The target is an MPN domain-containing protein from unclassified Theionarchaea, possibly a single domain of it.

Target sequence: MFLNQEQFRVILLDSKKRLIRTCIVSIGSLNAATVHPRDVYRPAITYGAASLILVHNHPSGDPTPSDQDILLAQQLYMCGSILDITVSDHAIIGTEGFVCLKEQELI

Starting minibinder sequence: ESILERVRRAAKRLRRILEELAPGAAEVAEEAAETGDEDVVPEFVEKTAKDDPEFQELLDILMGLYVLLLELIREKEEEEEEEQ

The predicted pose of the binder on its target:
Amino acid sequence: MFLNQEQFRVILLDSKKRLIRTCIVSIGSLNAATVHPRDVYRPAITYGAASLILVHNHPSGDPTPSDQDILLAQQLYMCGSILDITVSDHAIIGTEGFVCLKEQELI
Amino acid sequence: ESILERVRRAAKRLRRILEELAPGAAEVAEEAAETGDEDVVPEFVEKTAKDDPEFQELLDILMGLYVLLLELIREKEEEEEEEQ
Repeated sequence: MFLNQEQFRVILLDSKKRLIRTCIVSIGSLNAATVHPRDVYRPAITYGAASLILVHNHPSGDPTPSDQDILLAQQLYMCGSILDITVSDHAIIGTEGFVCLKEQELI
Repeated sequence: ESILERVRRAAKRLRRILEELAPGAAEVAEEAAETGDEDVVPEFVEKTAKDDPEFQELLDILMGLYVLLLELIREKEEEEEEEQ
């Protein structure tokens, strides 16, 4: 319905895991050209996030991660480790379920 | 610990990573942040990591992140000066 496009969002959390805010980073096809680490980490740093959760959806309704989803998540995880802003998980949202990349040890 | 202190610490760590990764990368990123020249980083990456697209991508990401940290340090330092 309203999510017939891929959207990439970042949930920013403080040191007590409380929500600071949610930011939409990208709308449309997700890849390295449309989701850059600086687009995630500029707001994370600006709002003083201690950790973050990455979230995006698949319009197909199938939450299975692609190879490109995994690569992007790994790049963002590496950046977070350098910046001391922990990526707590990366959730891919489908119609009737979701996949968390860290729980599946993909990141 | 303040946002500025956190960003400065991250910038120091990233500078060391860039020094190990590619000679000159940290200095080019510092030039980009100082001058606003959007071409110096892409040109350095292409020259340094030609024929190695995985290394090009890694170098571009880390240099871009370092430029971001330097910009934020400058912005935060200006805010503190205005409060005095």

The structures and every effect on binding described here come from computation, not from experiment.

## Trial 1: position 76

Changing Lys76 to Phe, in the binder's fourth helix, is predicted to boost binding. The lysine has no lasting contact with the target, while the phenylalanine brushes the target's Ile45 and Thr46. The contact is light, but a nonpolar ring plausibly suits that surface better than a flexible, charged chain. This design becomes the template.

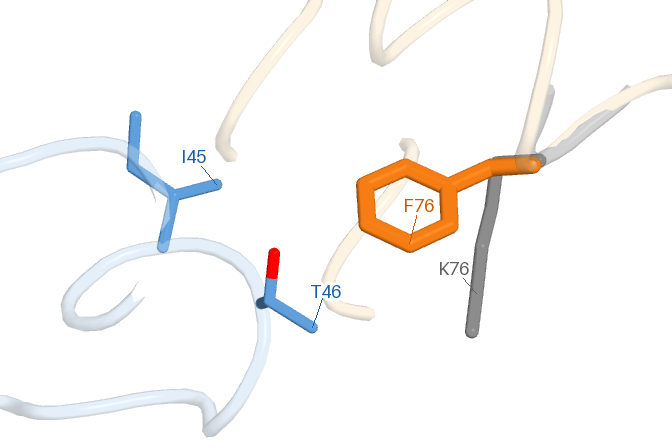
Lys76 to Phe beside Ile45 and Thr46, with the old side chain gray, the new one orange and target residues blue. Throughout, dashed lines are the polar contacts of just the one model drawn; the discussion ignores those that don't recur across predictions.

## Trial 2: positions 6, 62 and 65

Arg6 to Val, Leu62 to Val and Leu65 to Val together are expected to hurt badly, and no reliable binding mode emerges. In the template, Arg6 of the first helix hydrogen-bonds to the backbone of target Ala49, Leu62 grazes target Met78 and Ile82, and Leu65 rests against target Cys79 and Leu83. Valine cannot make that hydrogen bond and is shorter than leucine, so any of the three could contribute. The template stays.

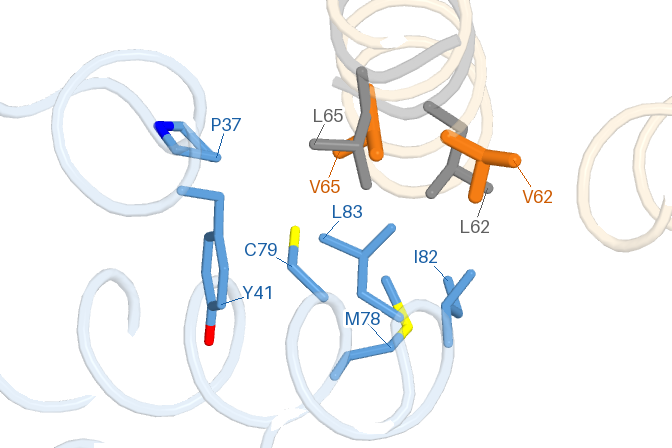
Leu65 to Val and Leu62 to Val, with target Met78, Cys79, Ile82 and Leu83.

## Trial 3: positions 58 and 65

The pairing of Leu58 to Phe with Leu65 to Phe is computed to be highly unfavorable and is dropped. The complex can no longer be modelled with confidence. Leu58 normally lies against target Met78, and Leu65 against Cys79 and Leu83. Phenylalanine is hydrophobic too, so size or shape is the likelier problem, at one position or both.

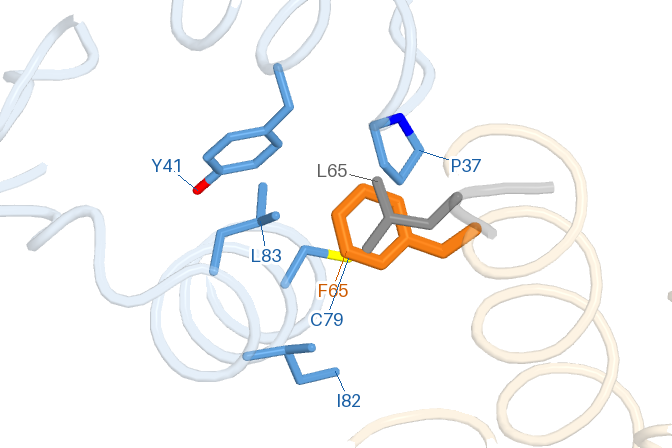
Leu65 to Phe, with target Tyr41, Cys79 and Leu83.

## Trial 4: positions 7, 10 and 57

With Val7 to Ala, Ala10 to Phe and Glu57 to Asp, the design underperforms in silico and is set aside. Phe10 keeps the contact with target Leu83 and adds Ile85, and binder Arg6 gains a hydrogen bond to the backbone of target Asp84. However, Ala7 loses a light touch on target Ile45, and the shorter Asp57 loses the hydrogen bond to target Gln75.

The binder's Arg13, Leu14 and Leu69 also let go of Asp84, Ile82 and Leu83, respectively. The large ring may be displacing its neighbors.

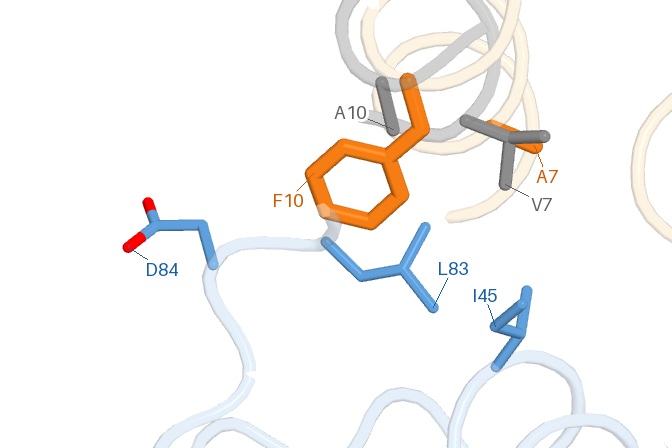
Ala10 to Phe and Val7 to Ala, with target Ile45, Leu83 and Asp84.

## Trial 5: positions 46 and 76

Glu46 to Ala plus Phe76 to Glu is predicted to diminish binding sharply. Binder position 46, in the third helix, makes no regular target contact in either form. Glu76 gives up the ring's contact with target Ile45 and Thr46, which makes it the more obvious suspect, although it is not tested alone. The template keeps Phe76.

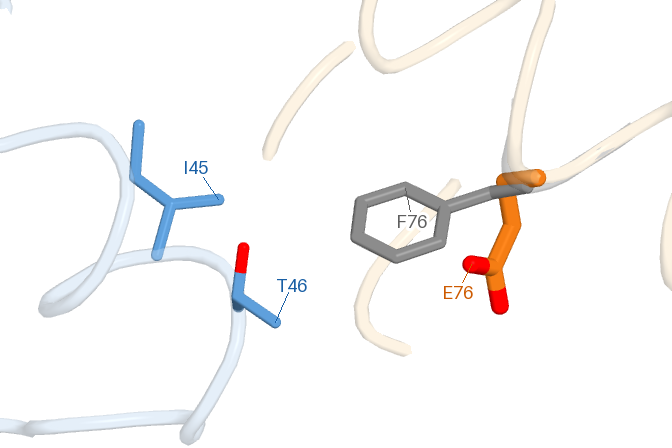
Phe76 to Glu, with target Ile45 and Thr46.

## Trial 6: positions 9, 13 and 71

Combining Arg9 to Lys, Arg13 to Tyr and Glu71 to Arg is expected to hurt considerably, so none is kept. Lys9 loses a faint contact with target Asp84. Tyr13 leans on target Ile82 but lacks the arginine's hydrogen bond to that residue's backbone and its salt bridge with Asp84. Arg71 forfeits the salt bridge with target Arg42. Binder Leu62 settles against target Met78, apparently too little compensation for the lost charge pairs.

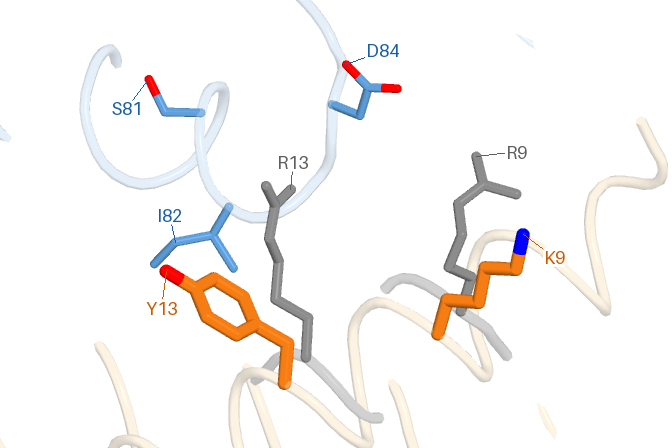
Arg13 to Tyr and Arg9 to Lys, with target Ser81, Ile82 and Asp84.

## Trial 7: positions 9, 17 and 61

Arg9 to Asn, Ile17 to Leu and Ile61 to Glu jointly underperform by a wide margin in silico, leaving the binder's placement uncertain and the template unchanged. The original residues touch target Asp84 (lightly), Ile82, and Pro37 and Gln75, respectively. Burying a carboxylate where Ile61 sits could be costly, but that is an inference from chemistry alone.

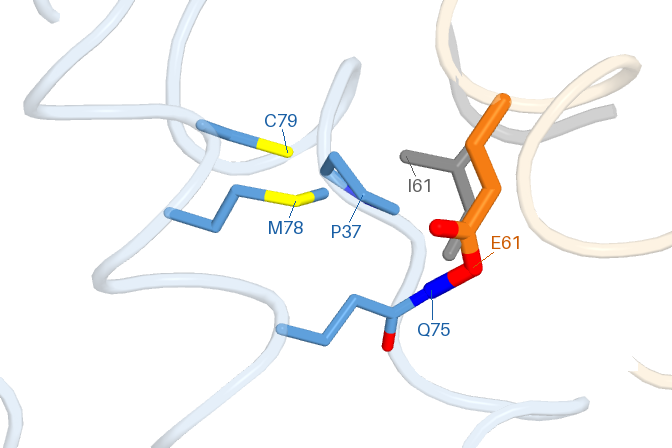
Ile61 to Glu, with target Pro37, Gln75, Met78 and Cys79.

## Trial 8: positions 62 and 75

Leu62 to Ile with Glu75 to Arg is computed to be strongly unfavorable and is discarded. Ile62 skims target Met78 and Ile82 much as leucine does, though binder Leu65 loses contact with target Leu83. The clearer change is electrostatic: binder Glu75 forms a salt bridge with target Arg42, whereas Arg75 puts two positive charges close together, where they probably repel.

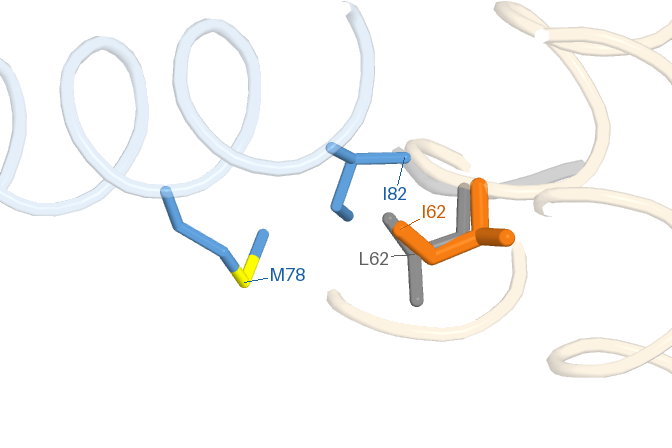
Leu62 to Ile, with target Met78 and Ile82.

## Trial 9: positions 13 and 69

Arg13 to Ser and Leu69 to Pro are together predicted to diminish binding severely, with no trustworthy arrangement of the two chains. Serine is too short and uncharged to replace arginine's links to target Ile82 and Asp84. Proline removes the leucine that meets target Leu83 and, lacking a backbone NH, may also kink the fourth helix. Neither is retained.

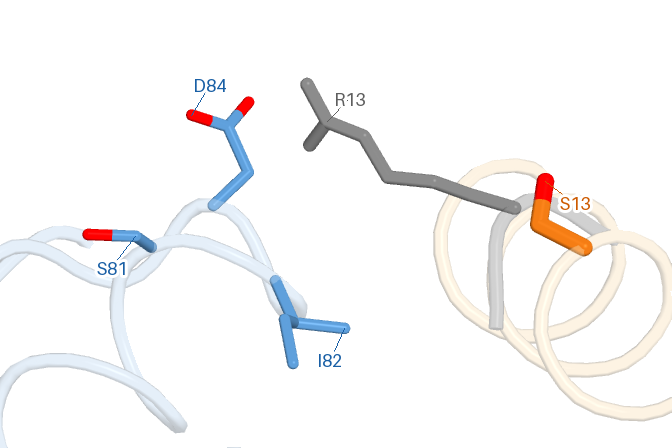
Arg13 to Ser, with target Ser81, Ile82 and Asp84.

## Trial 10: position 47

Lys47 to Glu is expected to make essentially no difference. This third-helix position has no persistent contact with the target before or after, which likely explains why even a charge reversal is tolerated. The template keeps its lysine.

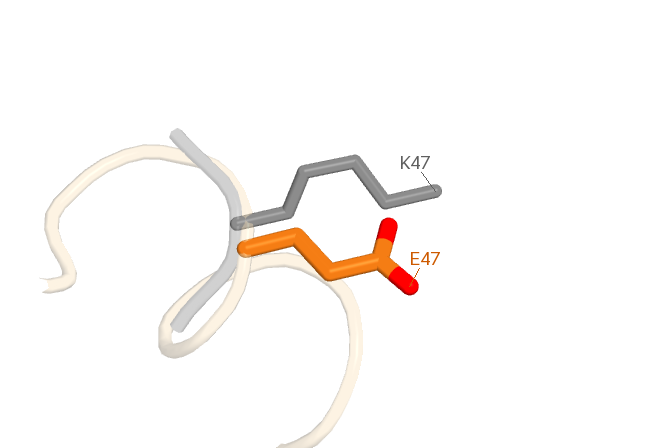
Lys47 to Glu, with no target residue near enough to draw.

## Trial 11: position 75

On its own, Glu75 to Trp underperforms the template in silico. The salt bridge with target Arg42 disappears, and the tryptophan finds no stable contact in exchange. Because nothing else is substituted, this is more direct evidence that an acidic side chain is useful here. Glu75 stays.

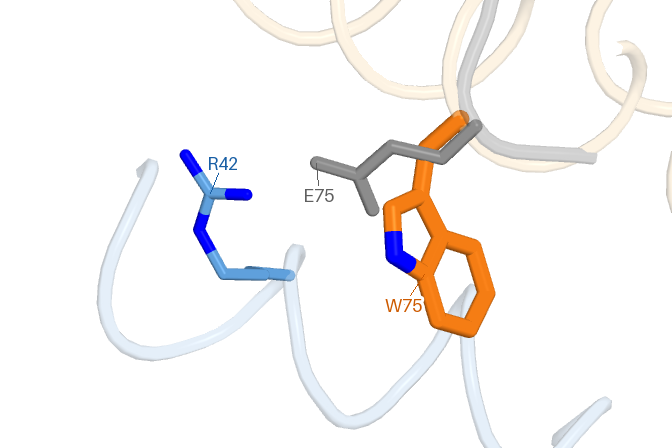
Glu75 to Trp, with target Arg42.

## Trial 12: positions 14 and 68

Leu14 to Glu alongside Leu68 to Phe is expected to hurt a great deal and is not carried forward. Glu14 still lies against target Ile82, now presenting a charge to a nonpolar side chain. Phe68 keeps leucine's contacts with target Arg38, Tyr41 and Arg42 and adds Ile45.

Elsewhere, the binder's Leu62 and Leu65 gain contacts with Met78 and Ile82, but its Ile3 leaves target Gly48 and its Glu71 loses the salt bridge with Arg42. The extra packing does not appear to offset the mismatched chemistry and lost contacts.

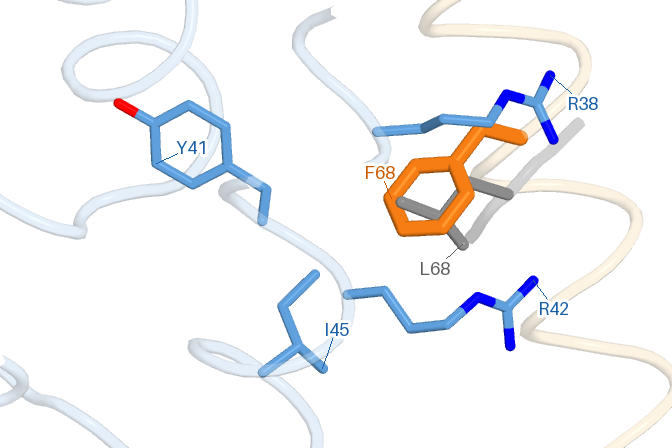
Leu68 to Phe, with target Arg38, Tyr41, Arg42 and Ile45.

## Trial 13: positions 6, 60 and 71

The set of Arg6 to Lys, Asp60 to Glu and Glu71 to Lys is computed to be very unfavorable, so the template stands. Lys6 preserves the charge but not the hydrogen bond to the backbone of target Ala49, perhaps because it lacks arginine's reach. Lys71 cannot pair with target Arg42 as glutamate does. Position 60 engages the target with neither acid.

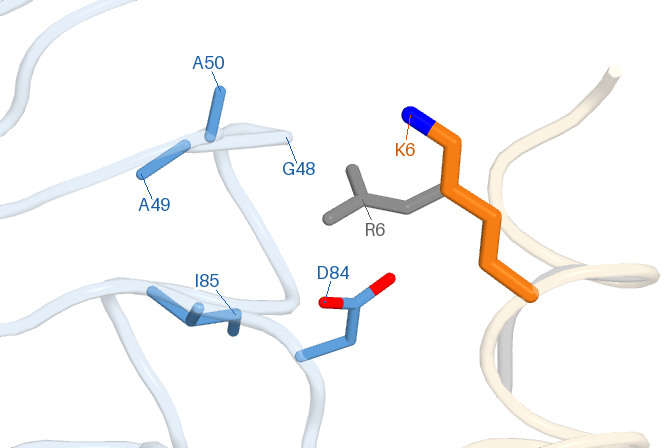
Arg6 to Lys, with target Gly48, Ala49, Asp84 and Ile85.

## Trial 14: positions 60 and 76

Asp60 to Glu with Phe76 to Trp is predicted to diminish binding. Position 60 again stays out of contact. Trp76 presses more firmly on target Ile45 than phenylalanine does, but no longer touches Thr46, and neighboring binder Glu75 loses its salt bridge with target Arg42. That trade may explain the decline, and Phe76 remains.

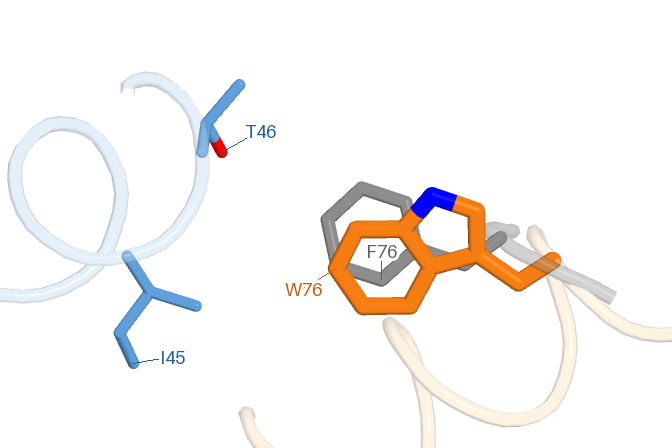
Phe76 to Trp, with target Ile45 and Thr46.

## Trial 15: positions 10, 13 and 69

Ala10 to Leu, Arg13 to Lys and Leu69 to Met together outperform the template in silico. Leu10 offers target Leu83 a larger nonpolar partner. Lys13 preserves both the hydrogen bond to the backbone of target Ile82 and the salt bridge with Asp84, and also nestles against Ile82. Flexible Met69 keeps Leu83 and reaches target Ile45 too.

Binder Arg6 picks up target Ile85, while Ile3 and Ile17 lose their packing with Gly48 and Ile82. The gain plausibly comes from filling the hydrophobic patch while sparing the polar links, though no single substitution can be credited. All three enter the template.

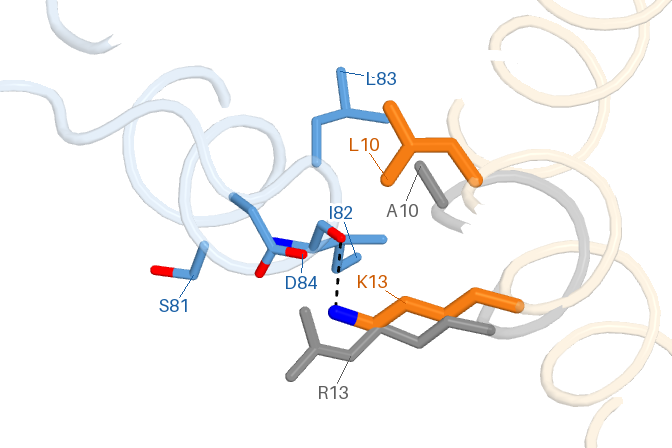
Arg13 to Lys and Ala10 to Leu, with target Ile82, Leu83 and Asp84.

## Trial 16: positions 6, 67 and 72

Arg6 to Ser, Val67 to Gln and Leu72 to Phe are collectively expected to hurt substantially, and the model yields no dependable complex. Serine is probably too short to reach target Ala49 and Ile85 as Arg6 does. Val67 only grazes target Arg38, while Leu72 fits against Arg42 and Ile45, where a ring might crowd. All three are left behind.

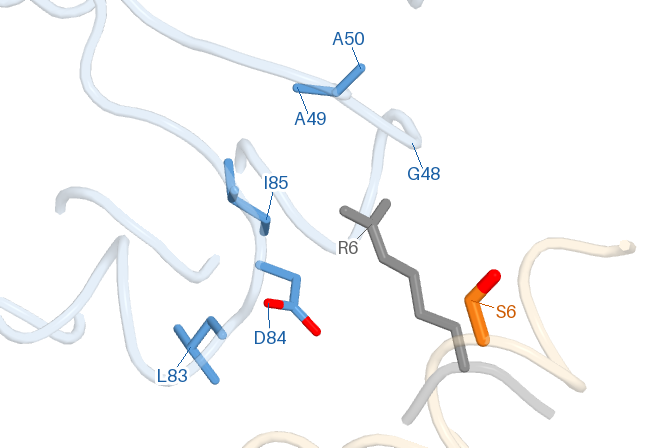
Arg6 to Ser, with target Ala49, Asp84 and Ile85.

## Trial 17: positions 61 and 73

Ile61 to Thr with Ile73 to Arg is computed to be favorable. Ile61 makes packing contacts with target Pro37 and Gln75, whereas Thr61 hydrogen-bonds to Gln75 and sits against Met78. Small and uncharged, with both a hydroxyl and a methyl group, threonine seems suited to this mixed surface. Position 73 has no sustained target contact either way, so contacts cannot explain any share it has. Both join the template.

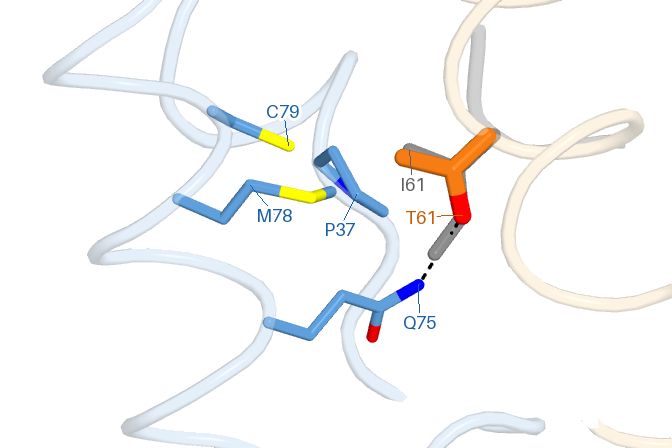
Ile61 to Thr, with target Pro37, Gln75 and Met78.

## Trial 18: positions 13 and 68

Lys13 to Trp plus Leu68 to Tyr underperforms drastically in silico, with no convincing docked structure. Tryptophan cannot replace the lysine's salt bridge with target Asp84, and tyrosine may be too bulky for leucine's place among target Arg38, Tyr41 and Arg42. The template is unchanged.

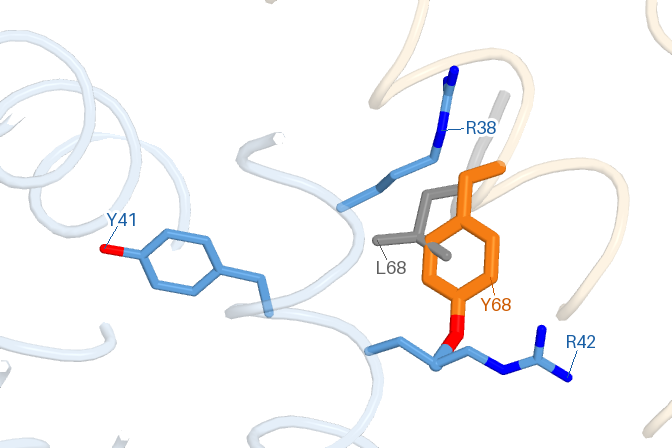
Leu68 to Tyr, with target Arg38, Tyr41 and Arg42.

## Trial 19: positions 3, 72 and 76

Ile3 to Arg, Leu72 to Phe and Phe76 to Glu are predicted to diminish binding greatly. Where Ile3 only brushes target Ile45 and Thr46, Arg3 lies against Ile45 and hydrogen-bonds to the Thr46 backbone. Phe72 adds Thr46 to leucine's contacts with Arg42 and Ile45.

However, Glu76 loses Thr46, and the binder's Thr61, Met69 and Glu75 lose Met78, Leu83 and Arg42, respectively. Local gains seem to come at the expense of the wider fit, and none is adopted.

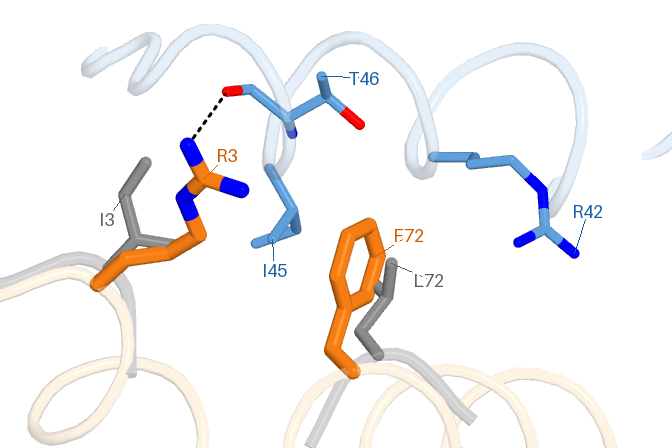
Leu72 to Phe and Ile3 to Arg, with target Arg42, Ile45 and Thr46.

## What the target wants

The best design is the template from trial 17, carrying Ala10 to Leu, Arg13 to Lys, Ile61 to Thr, Leu69 to Met, Ile73 to Arg and Lys76 to Phe. It far outperforms the starting design in silico, with a confidently modelled interface.

Final sequence: ESILERVRRLAKKLRRILEELAPGAAEVAEEAAETGDEDVVPEFVEKTAKDDPEFQELLDTLMGLYVLMLELRREFEEEEEEEQ

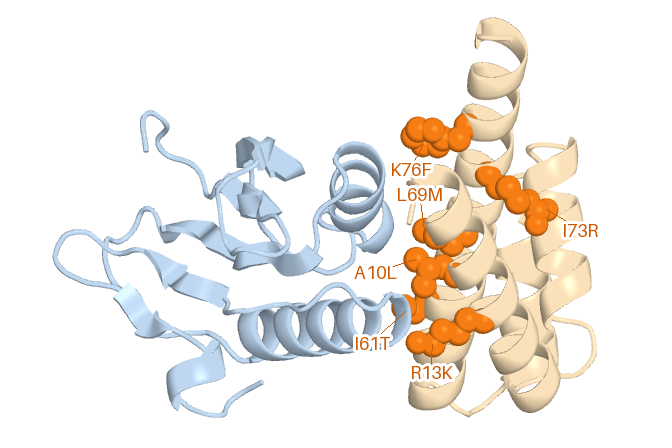
The final complex, with the target pale blue, the binder pale orange and side chains that differ from the start as orange spheres.

The predictions favor a hydrophobic center of medium-sized side chains on the binder's first and fourth helices. Leucines at 10, 14, 58 and 65, together with Met69, cover the target's Met78, Cys79, Ile82 and Leu83. Leu68 and Leu72 cover the target helix running from Arg38 to Ile45, with Phe76 against Thr46.

Around that center, they favor matched polar groups: binder Arg6 for the Ala49 backbone, positive residues at 9 and 13 for Asp84, threonine at 61 for Gln75, and glutamates at 71 and 75 for Arg42, with Glu71 also reaching Arg38.

They disfavor positive charges facing Arg42, acids at 14, 61 or 76, aromatic rings in the center or at 13, shortened contact residues and proline within the fourth helix. Most of these warnings come from combined substitutions, so they are firmer as a pattern than for any one position.